Stepwise mutation of an antibody Fv against a DUF968 domain-containing protein

The starting design is an antibody Fv modelled against a DUF968 domain-containing protein from Hyphomicrobiales, where it sits across a helical surface and the adjoining loops. All structures here, and all verdicts on whether binding rises, falls or holds, are computed rather than measured.

Target sequence: MGFAVNRPSTAFSLSPTDRKRPAKKDADYLKWLHELPCVVTGVRPVDPAHVSYADPRYGKRERGKSEKADDRWAVPLCRAEHDKQHSMDERAYWQSVGIDPLQVALAIYGVKGDNTMAEIIIRNARQKP

Starting design: VH: QVQLVQSGAEVKKPGASVKVSCKASGYDFRFHAISWVRQAPGQGLEWMGVIINNYFTSYAQKLQGRVTMTTDTSTSTAYMELRSLRSDDTAVYYCARFEPGKNDVWGQGTTVTVSS VL: DIQMTQSPSSLSASVGDRVTITCRASEDISKKLSWYQQKPGKAPKLLIYAADKLQTGVPSRFSGSGSGTDFTLTISSLQPEDFATYYCQQTYGIYTFGQGTKLEIK

The predicted pose of the binder on its target:
């Protein structure tokens, strides 16, 4: 499920300027994600999959269906899983695979360009319930 | 002005534990990792590990099982705990803001002395 | 873990000299290597990252080169403030340091 009606502490809105600003681009990061395995299946090749739902832990505002999140909030998904994610509620998809994509994106972006560390992070994400 | 300020010097006995703090300011702590590096007296730098936002840690192999790194984003503080201390753990312990290949801001260091 | 070996372990040089310090990795680390300077009682300072990229604020007399297993830090004209210990660090994974090279004034 992509959005709950009444989330505790996470229901407060970000500043109005955060809601209206253009998504931050990082084309080099997106290009690099193609070198990594799927966060869900471990299969290659992958495409970047942006996560659009809000998370006050990171000051992340919700983005609409036609509005991409900042590139830093993309994770690598194989085509099959990417299609599956697009065909259902975004939050429900990630709950169904048992992965917090925002924590994964934060960690992978934090090691941007380091394939060895990123692959360890991805394998660790698949192993955690 | 990005800063990392570490807790004060510690004197410990063998077998004890130490927990060093590293308080960050001047940047958004949520989006940067913290690495830990130590240096024994008269010796070189030794990488201990890295932590990203309480989510991911990677430790030096020789420290596996004895070290725990955590963060508290509400206080912008990183912690490194080293257990079962030995005399060869006597060192200055540094935290640093981490990007791959770029530890660009360092704490002032925390001297930990382990003696009987 | 990837072992990093620096040469020499210590070096004496005069102001104005060209100084070269080397670092060898036990396996291919591409260009994933950084150089740090450390003065007594102080935290290390980043000089070079990605083998050959100069960190902001570092004087241009510092340069790095290499790829794979063999890397070099060069100081083109040694200044009095350059007397310090220098460390390489591989950043391919599990970020190990070399043992250090102490640069002393002759």

Residues are numbered sequentially along each chain, not by an antibody scheme. Heavy-chain R30 and F31 in CDR-H1 meet the target around Y58, CDR-H2 covers a largely hydrophobic stretch from target Q103 to I121, and CDR-H3 rests on target V111. The light chain adds hydrogen bonds to target G113 and D114. Each step mutates the parent, meaning the best design so far, and is compared with it.

1. Heavy-chain F31K/I52A replaces a ring lying against target Y58, R72, W73 and L106, and shortens a side chain touching target A107. Predicted affinity decreases sharply. No reliable pose emerges, but lysine plausibly suits this site poorly, since it brings a positive charge toward target R72 and offers no flat face to the aromatic residues.

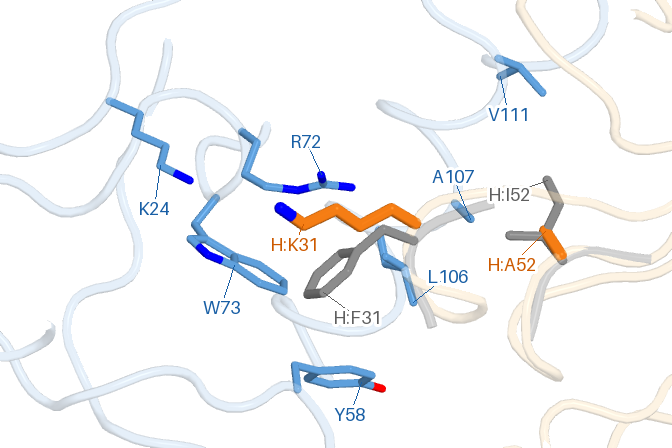
Heavy-chain F31K/I52A overlaid on the parent's pose near target Y58, R72, W73, L106 and A107, with old side chains gray, new ones orange and target residues blue. In every panel, a dashed line is a polar contact in that particular model; the discussion ignores those that don't recur across predictions.

2. Heavy-chain R30Y/P100R alters an arginine that rests on target Y58 and hydrogen-bonds to the backbone of R57 and Y58, along with a proline lying on target V111. The variant is far inferior by the score and cannot be placed with confidence. Lost backbone hydrogen bonds or a charge beside the valine could be responsible.

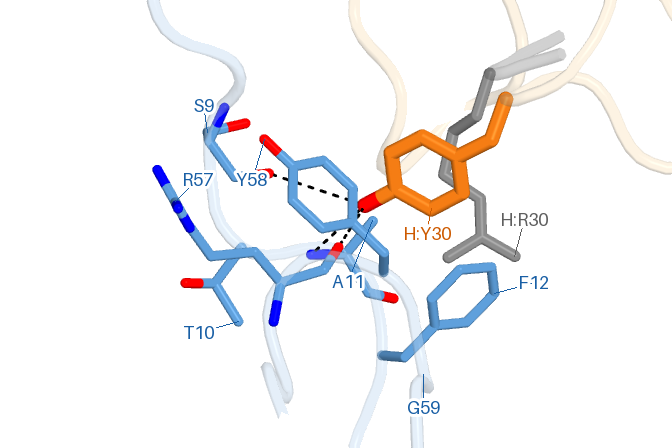
Heavy-chain R30Y beside target R57, Y58 and G59.

3. Heavy-chain F56W/F98N is combined with light-chain Y95M. In the parent, heavy-chain F56 covers target M117, I120 and I121, heavy-chain F98 meets target V111, and the light-chain tyrosine touches target M117 and hydrogen-bonds to D114. The combination underperforms badly in silico. Its geometry is uncertain, though a bulkier ring, a polar replacement and a lost hydrogen-bond donor may each disturb the fit.

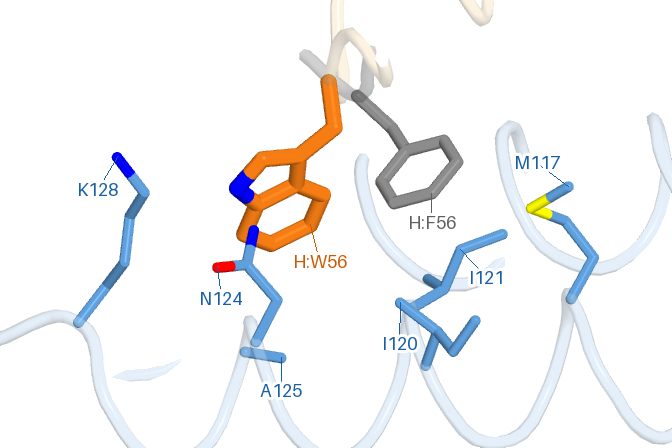
Heavy-chain F56W overlaid on the parent's pose near target M117, I120 and I121.

4. Heavy-chain F31L/S58D changes the ring beside target Y58, R72, W73 and L106, and a serine touching target M117. A large decrease in predicted affinity follows, with no dependable model of the complex. Leucine may cover less of the aromatic patch, while aspartate would be costly to bury against methionine.

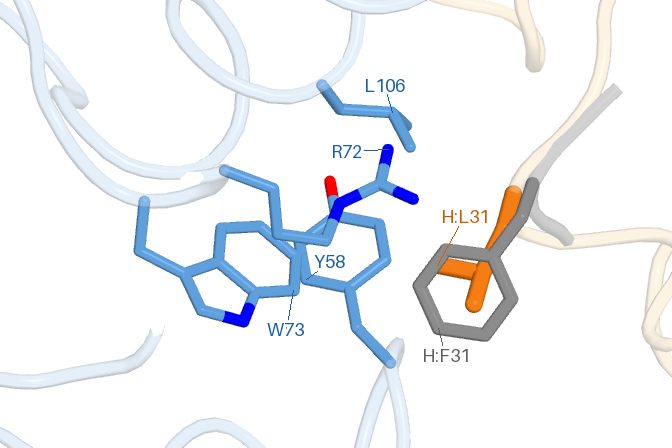
Heavy-chain F31L among target Y58, R72, W73 and L106.

5. In heavy-chain N53S/P100L, the original asparagine only grazes target Y58 and L106, and the proline contacts target V111. By the score, the result is much inferior to the parent, which is still the starting design. The new contacts are unresolved. Leucine keeps position 100 hydrophobic, so an altered loop shape is one possible cause.

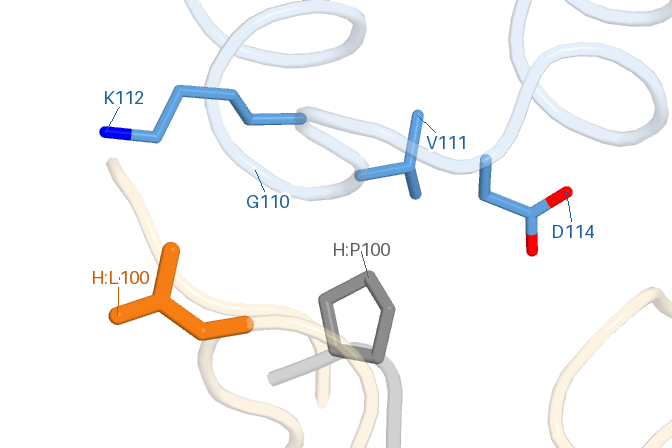
Heavy-chain P100L overlaid on the parent's pose near target G110, V111, K112 and D114.

6. Heavy-chain I52A/P100N/G101L changes the isoleucine on target A107, the proline on target V111 and a glycine with no lasting contact. Predicted affinity increases greatly, and this variant becomes the parent. The pose shifts: heavy-chain A52 still meets target A107, N100 hydrogen-bonds to target K112, and L101 lies over target G113 and D114. Heavy-chain D28 gains a salt bridge to target R72. Heavy-chain R30 stops resting on target Y58 and bonds to the G59 backbone, but comes near the like charge of R72. Fuller engagement of the target's loops probably helps, although no mutation can be credited alone. Evidently the alanine of step 1 and the loss of proline in steps 2 and 5 can be accommodated in this setting.

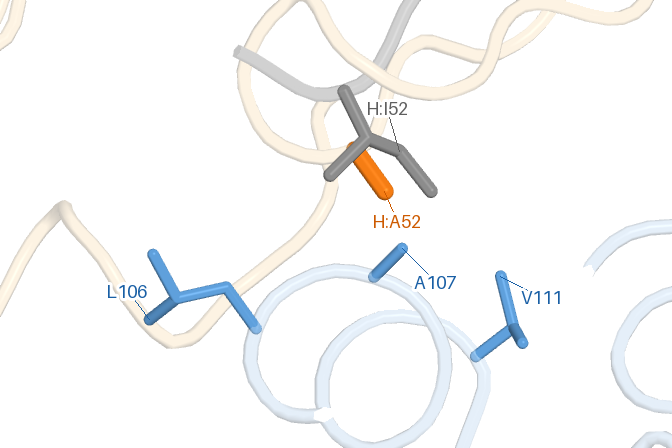
Heavy-chain I52A beside target L106, A107 and V111.

7. Heavy-chain F31L is paired with light-chain I94F. In the shifted pose, the phenylalanine contacts target R72, W73, L106 and Y109, while the isoleucine just brushes target M117. The pair underperforms the new parent by a wide margin in silico and yields no trustworthy pose. Loss of the heavy-chain ring may matter, as may crowding from the added light-chain ring.

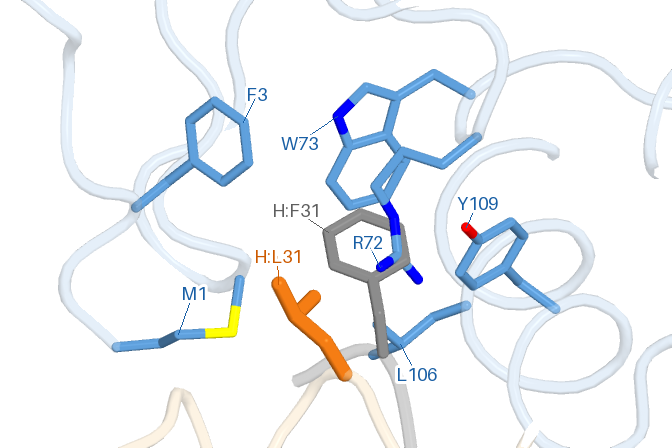
Heavy-chain F31L among target R72, W73, L106 and Y109.

8. Heavy-chain F31L/A33S replaces the same ring together with an alanine that sits against target G110. Predicted affinity decreases steeply, and the binding geometry is left undetermined. The leucine shared with steps 4 and 7 is a natural suspect, but a hydroxyl pressed toward the target backbone could also carry a cost.

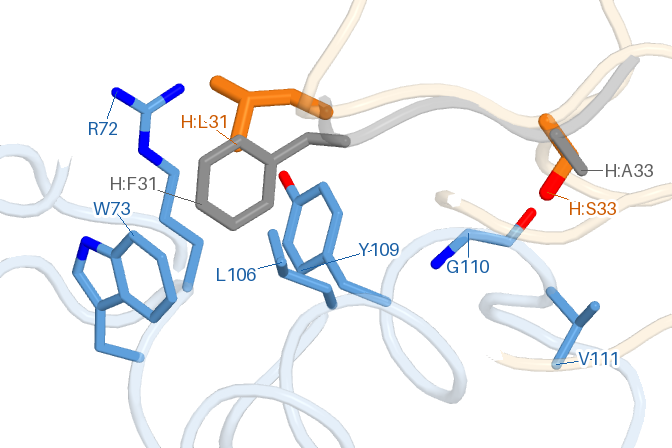
Heavy-chain F31L/A33S overlaid on the parent's pose near target R72, W73, L106, Y109 and G110.

9. Heavy-chain A33P/N53Q mutates the residues touching target G110 and L106, respectively. This design is markedly inferior by the score, with no convincing placement on the target. Proline restricts the backbone and removes its amide hydrogen, which could spoil the close approach to the glycine, though the longer glutamine may contribute.

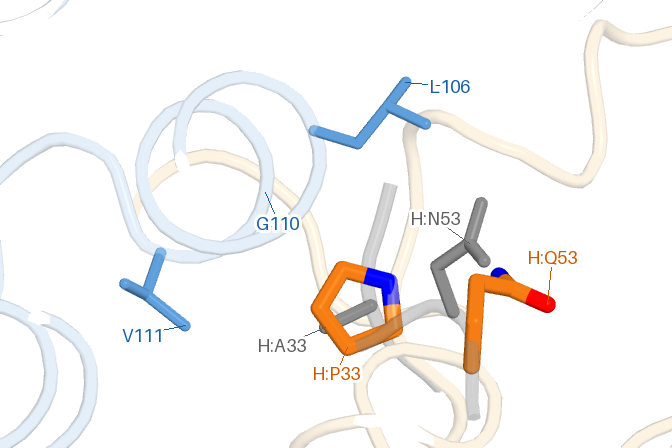
Heavy-chain A33P/N53Q beside target L106, G110 and V111.

10. Heavy-chain F31E/A33N accompanies light-chain Y95H. The original residues contact, in turn, the patch around target W73, target G110, and target D114 and M117. In silico, the variant underperforms severely. Its contacts cannot be read reliably, but a carboxylate in a largely hydrophobic patch and a larger side chain against the glycine are both likely liabilities.

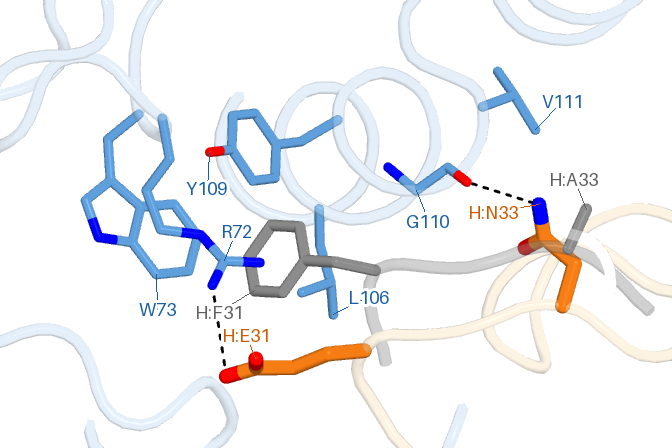
Heavy-chain F31E/A33N near target R72, W73, L106, Y109 and G110.

11. Heavy-chain F31V and light-chain K32S shorten both the residue beside target W73 and Y109 and a lysine hydrogen-bonded to the backbone of target G113. The decrease in predicted affinity is large, and no pose is well supported. Valine probably cannot fill the ring's space, and serine may be too short to reach the target backbone.

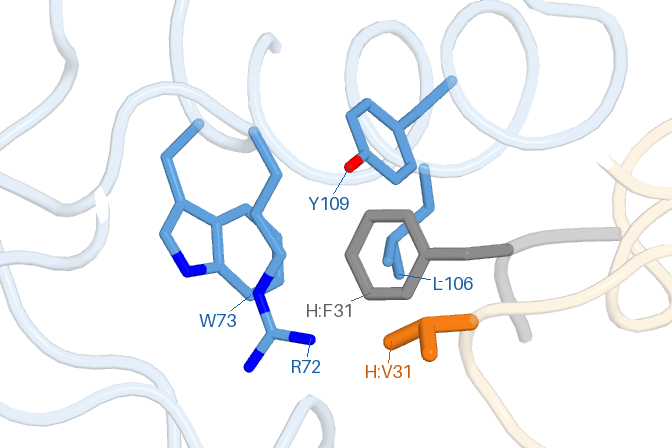
Heavy-chain F31V among target R72, W73, L106 and Y109.

12. Heavy-chain D28E/F98L lengthens the acid paired with target R72 and trims the residue on target V111. The variant is superior by the score and is carried forward. Heavy-chain E28 forms salt bridges with target K24 and R72, while L98 keeps the contact with target V111. Heavy-chain E99 gains a salt bridge to target K112, against which heavy-chain N100 now settles, and heavy-chain R30 is no longer close to target R72. Better charge pairing plausibly outweighs the lost contacts of heavy-chain A52 with target A107 and heavy-chain F56 with target V111, though the mutations' shares cannot be separated.

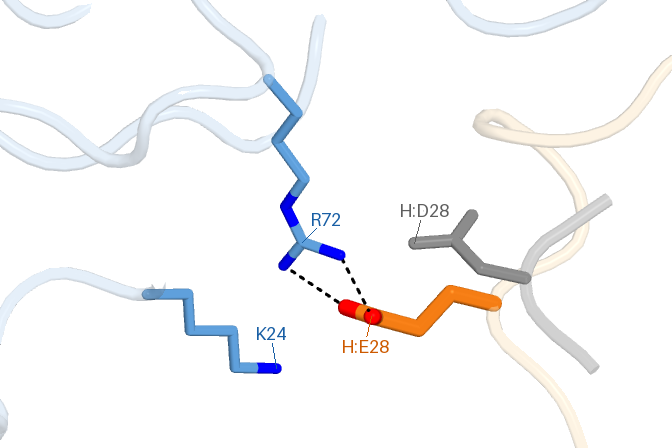
Heavy-chain D28E beside target K24 and R72.

13. Heavy-chain Y55R/F56R is joined by light-chain Y92L. The heavy-chain rings together cover target Q103, A107, M117, I120 and I121, whereas the light-chain tyrosine only skims target D114 and T116. Predicted affinity decreases heavily, leaving no credible arrangement of the complex. Adjacent positive charges seem a poor match for this mostly nonpolar helical surface.

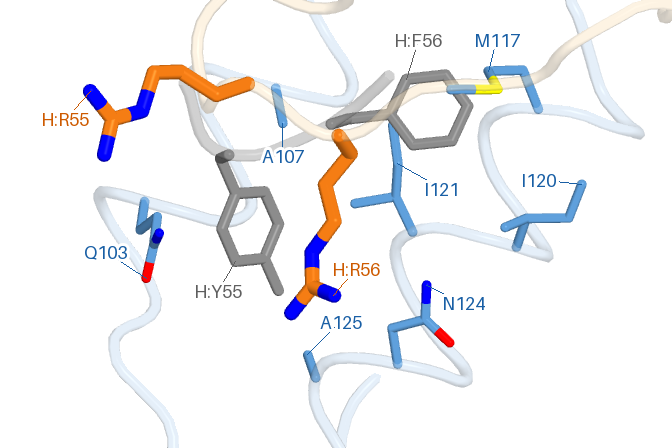
Heavy-chain Y55R/F56R near target Q103, A107, M117, I120 and I121.

14. Heavy-chain N53F replaces an asparagine in marginal contact with target L106, and light-chain Y95H replaces a tyrosine that hydrogen-bonds to target D114 and leans on D114 and M117. The variant outperforms its parent in silico and takes its place. Heavy-chain F53 lies against target Y58 and L106, and heavy-chain A52 regains target A107. Light-chain H95 keeps the hydrogen bond without the tyrosine's packing. Added hydrophobic burial is a reasonable explanation, although neither mutation is tested alone. The histidine, also present in step 10, is at least tolerated here.

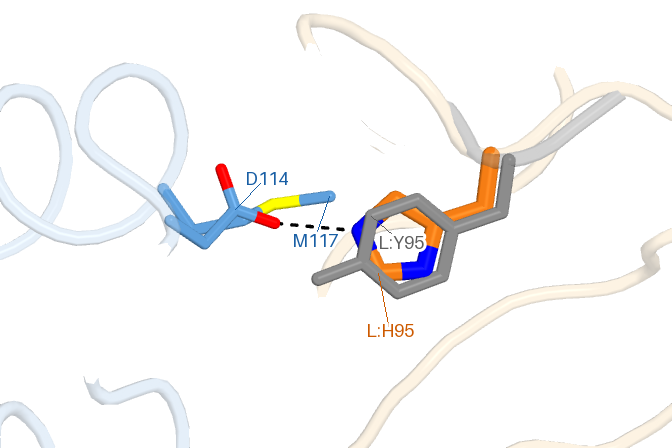
Light-chain Y95H beside target D114 and M117.

15. Light-chain K32Y/H95Y exchanges a lysine hydrogen-bonded to target N115 and the G113 backbone, and reverts the histidine bonded to target D114. Predicted affinity is essentially unchanged, so the parent stays. Light-chain Y32 scarcely reaches target G113, while Y95 keeps the bond to target D114 and recovers its packing on target D114 and M117. Heavy-chain S58 loses contact with target M117. The gains and losses may simply cancel.

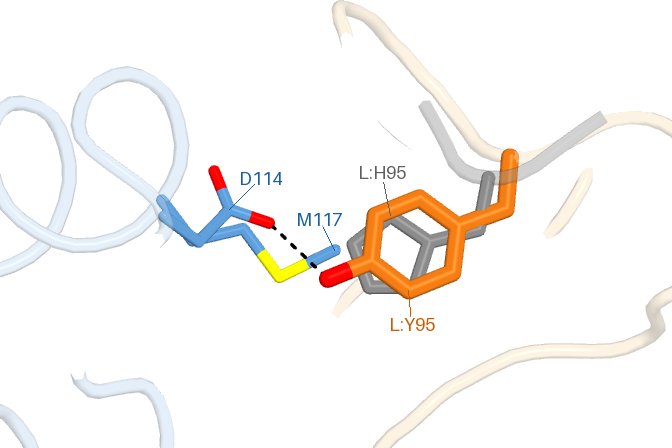
Light-chain H95Y beside target D114 and M117.

16. Heavy-chain L98K alters a leucine that by now only brushes target G110, and light-chain K32R alters the lysine bonded to target G113 and N115. The variant is about level with the parent by the score and is not retained. Heavy-chain K98 lies along target V111 and D114, forming a salt bridge with the latter. Light-chain R32 pairs with target E35 and keeps the bond to N115, but not to G113, and heavy-chain A33 loses its packing on target G110. These losses and the cost of desolvating charges may offset the new salt bridges.

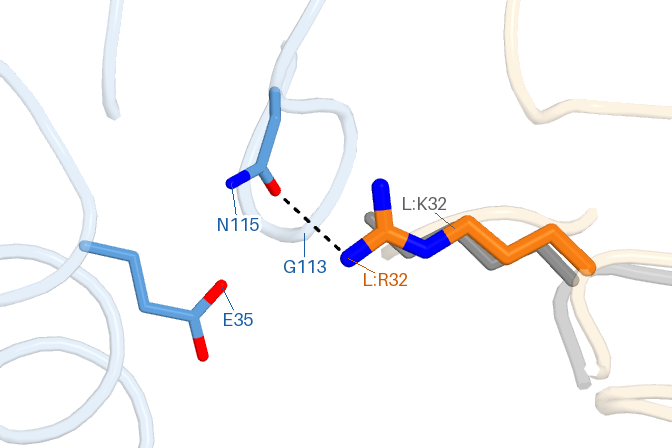
Light-chain K32R near target E35, G113 and N115.

17. Heavy-chain R30N/Y55G replaces an arginine that touches target L106 and hydrogen-bonds to the backbone of Y58 and G59, and a tyrosine resting on target Q103 and A107. Predicted affinity decreases, and the parent is kept. Heavy-chain N30 hardly reaches target L106, and G55 makes no stable contact. Heavy-chain F53 spreads onto target Q103 and A107, and heavy-chain N54 bonds to target Q103. This apparently does not repay the losses, which extend to the packing of heavy-chain A33 on target G110 and of heavy-chain W47 and F56 on target M117.

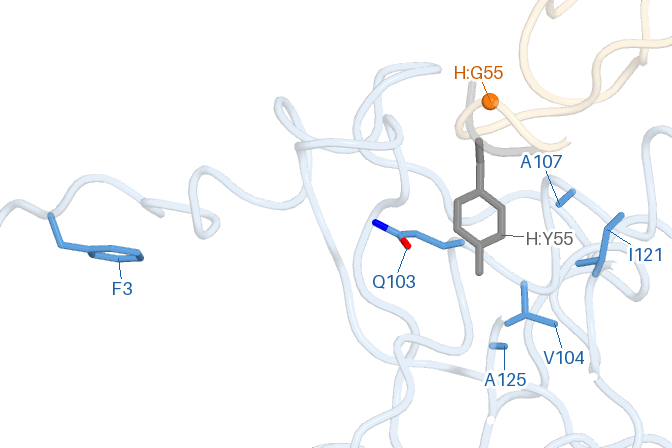
Heavy-chain Y55G near target Q103, V104, A107 and I121.

The best design overall is that of step 14, which is far superior to the starting design by the score. It carries heavy-chain D28E/I52A/N53F/F98L/P100N/G101L and light-chain Y95H, accumulated in steps 6, 12 and 14.

Final design: VH: QVQLVQSGAEVKKPGASVKVSCKASGYEFRFHAISWVRQAPGQGLEWMGVIAFNYFTSYAQKLQGRVTMTTDTSTSTAYMELRSLRSDDTAVYYCARLENLKNDVWGQGTTVTVSS VL: DIQMTQSPSSLSASVGDRVTITCRASEDISKKLSWYQQKPGKAPKLLIYAADKLQTGVPSRFSGSGSGTDFTLTISSLQPEDFATYYCQQTYGIHTFGQGTKLEIK

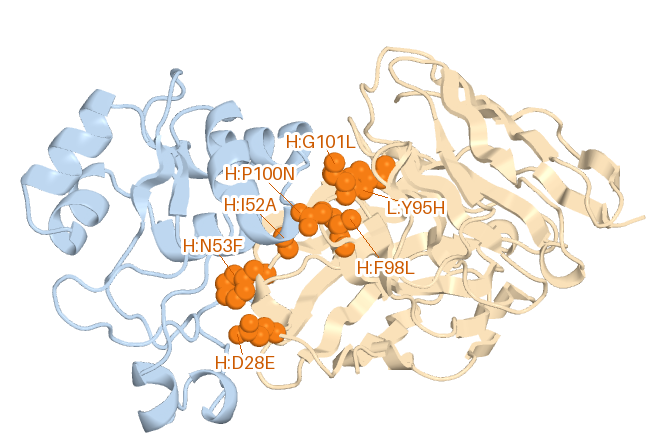
The whole final complex, with the target pale blue, the binder pale orange and side chains that differ from the start as orange spheres.

Against this target, the predictions favor an aromatic core bordered by polar contacts. Heavy-chain F31 lies against target R72, W73, L106 and Y109, and every variant replacing it fares far worse, although each also carries another mutation. Rings at heavy-chain positions 53, 55 and 56 cover target Y58 and the helical surface of Q103, L106, A107, M117, I120 and I121. Small alanines at heavy-chain positions 33 and 52 fit closely against target G110 and A107, and heavy-chain L101 covers target G113 and D114.

Around this core, the favored design places acids at heavy-chain positions 28 and 99, the former facing target K24 and R72 and the latter target K112. Long hydrogen-bond donors, heavy-chain R30 and light-chain K32, reach the backbone of the target's loops. There is some latitude at light-chain position 32 and heavy-chain position 98, and either histidine or tyrosine at light-chain position 95 can bond to target D114, but extra salt bridges do not necessarily raise predicted affinity. With the caution that all mutations are judged in combination, the predictions argue against removing the heavy-chain rings at 31, 55 and 56, enlarging heavy-chain A33, giving up the backbone bonds of heavy-chain R30, or putting charges on the target's hydrophobic face.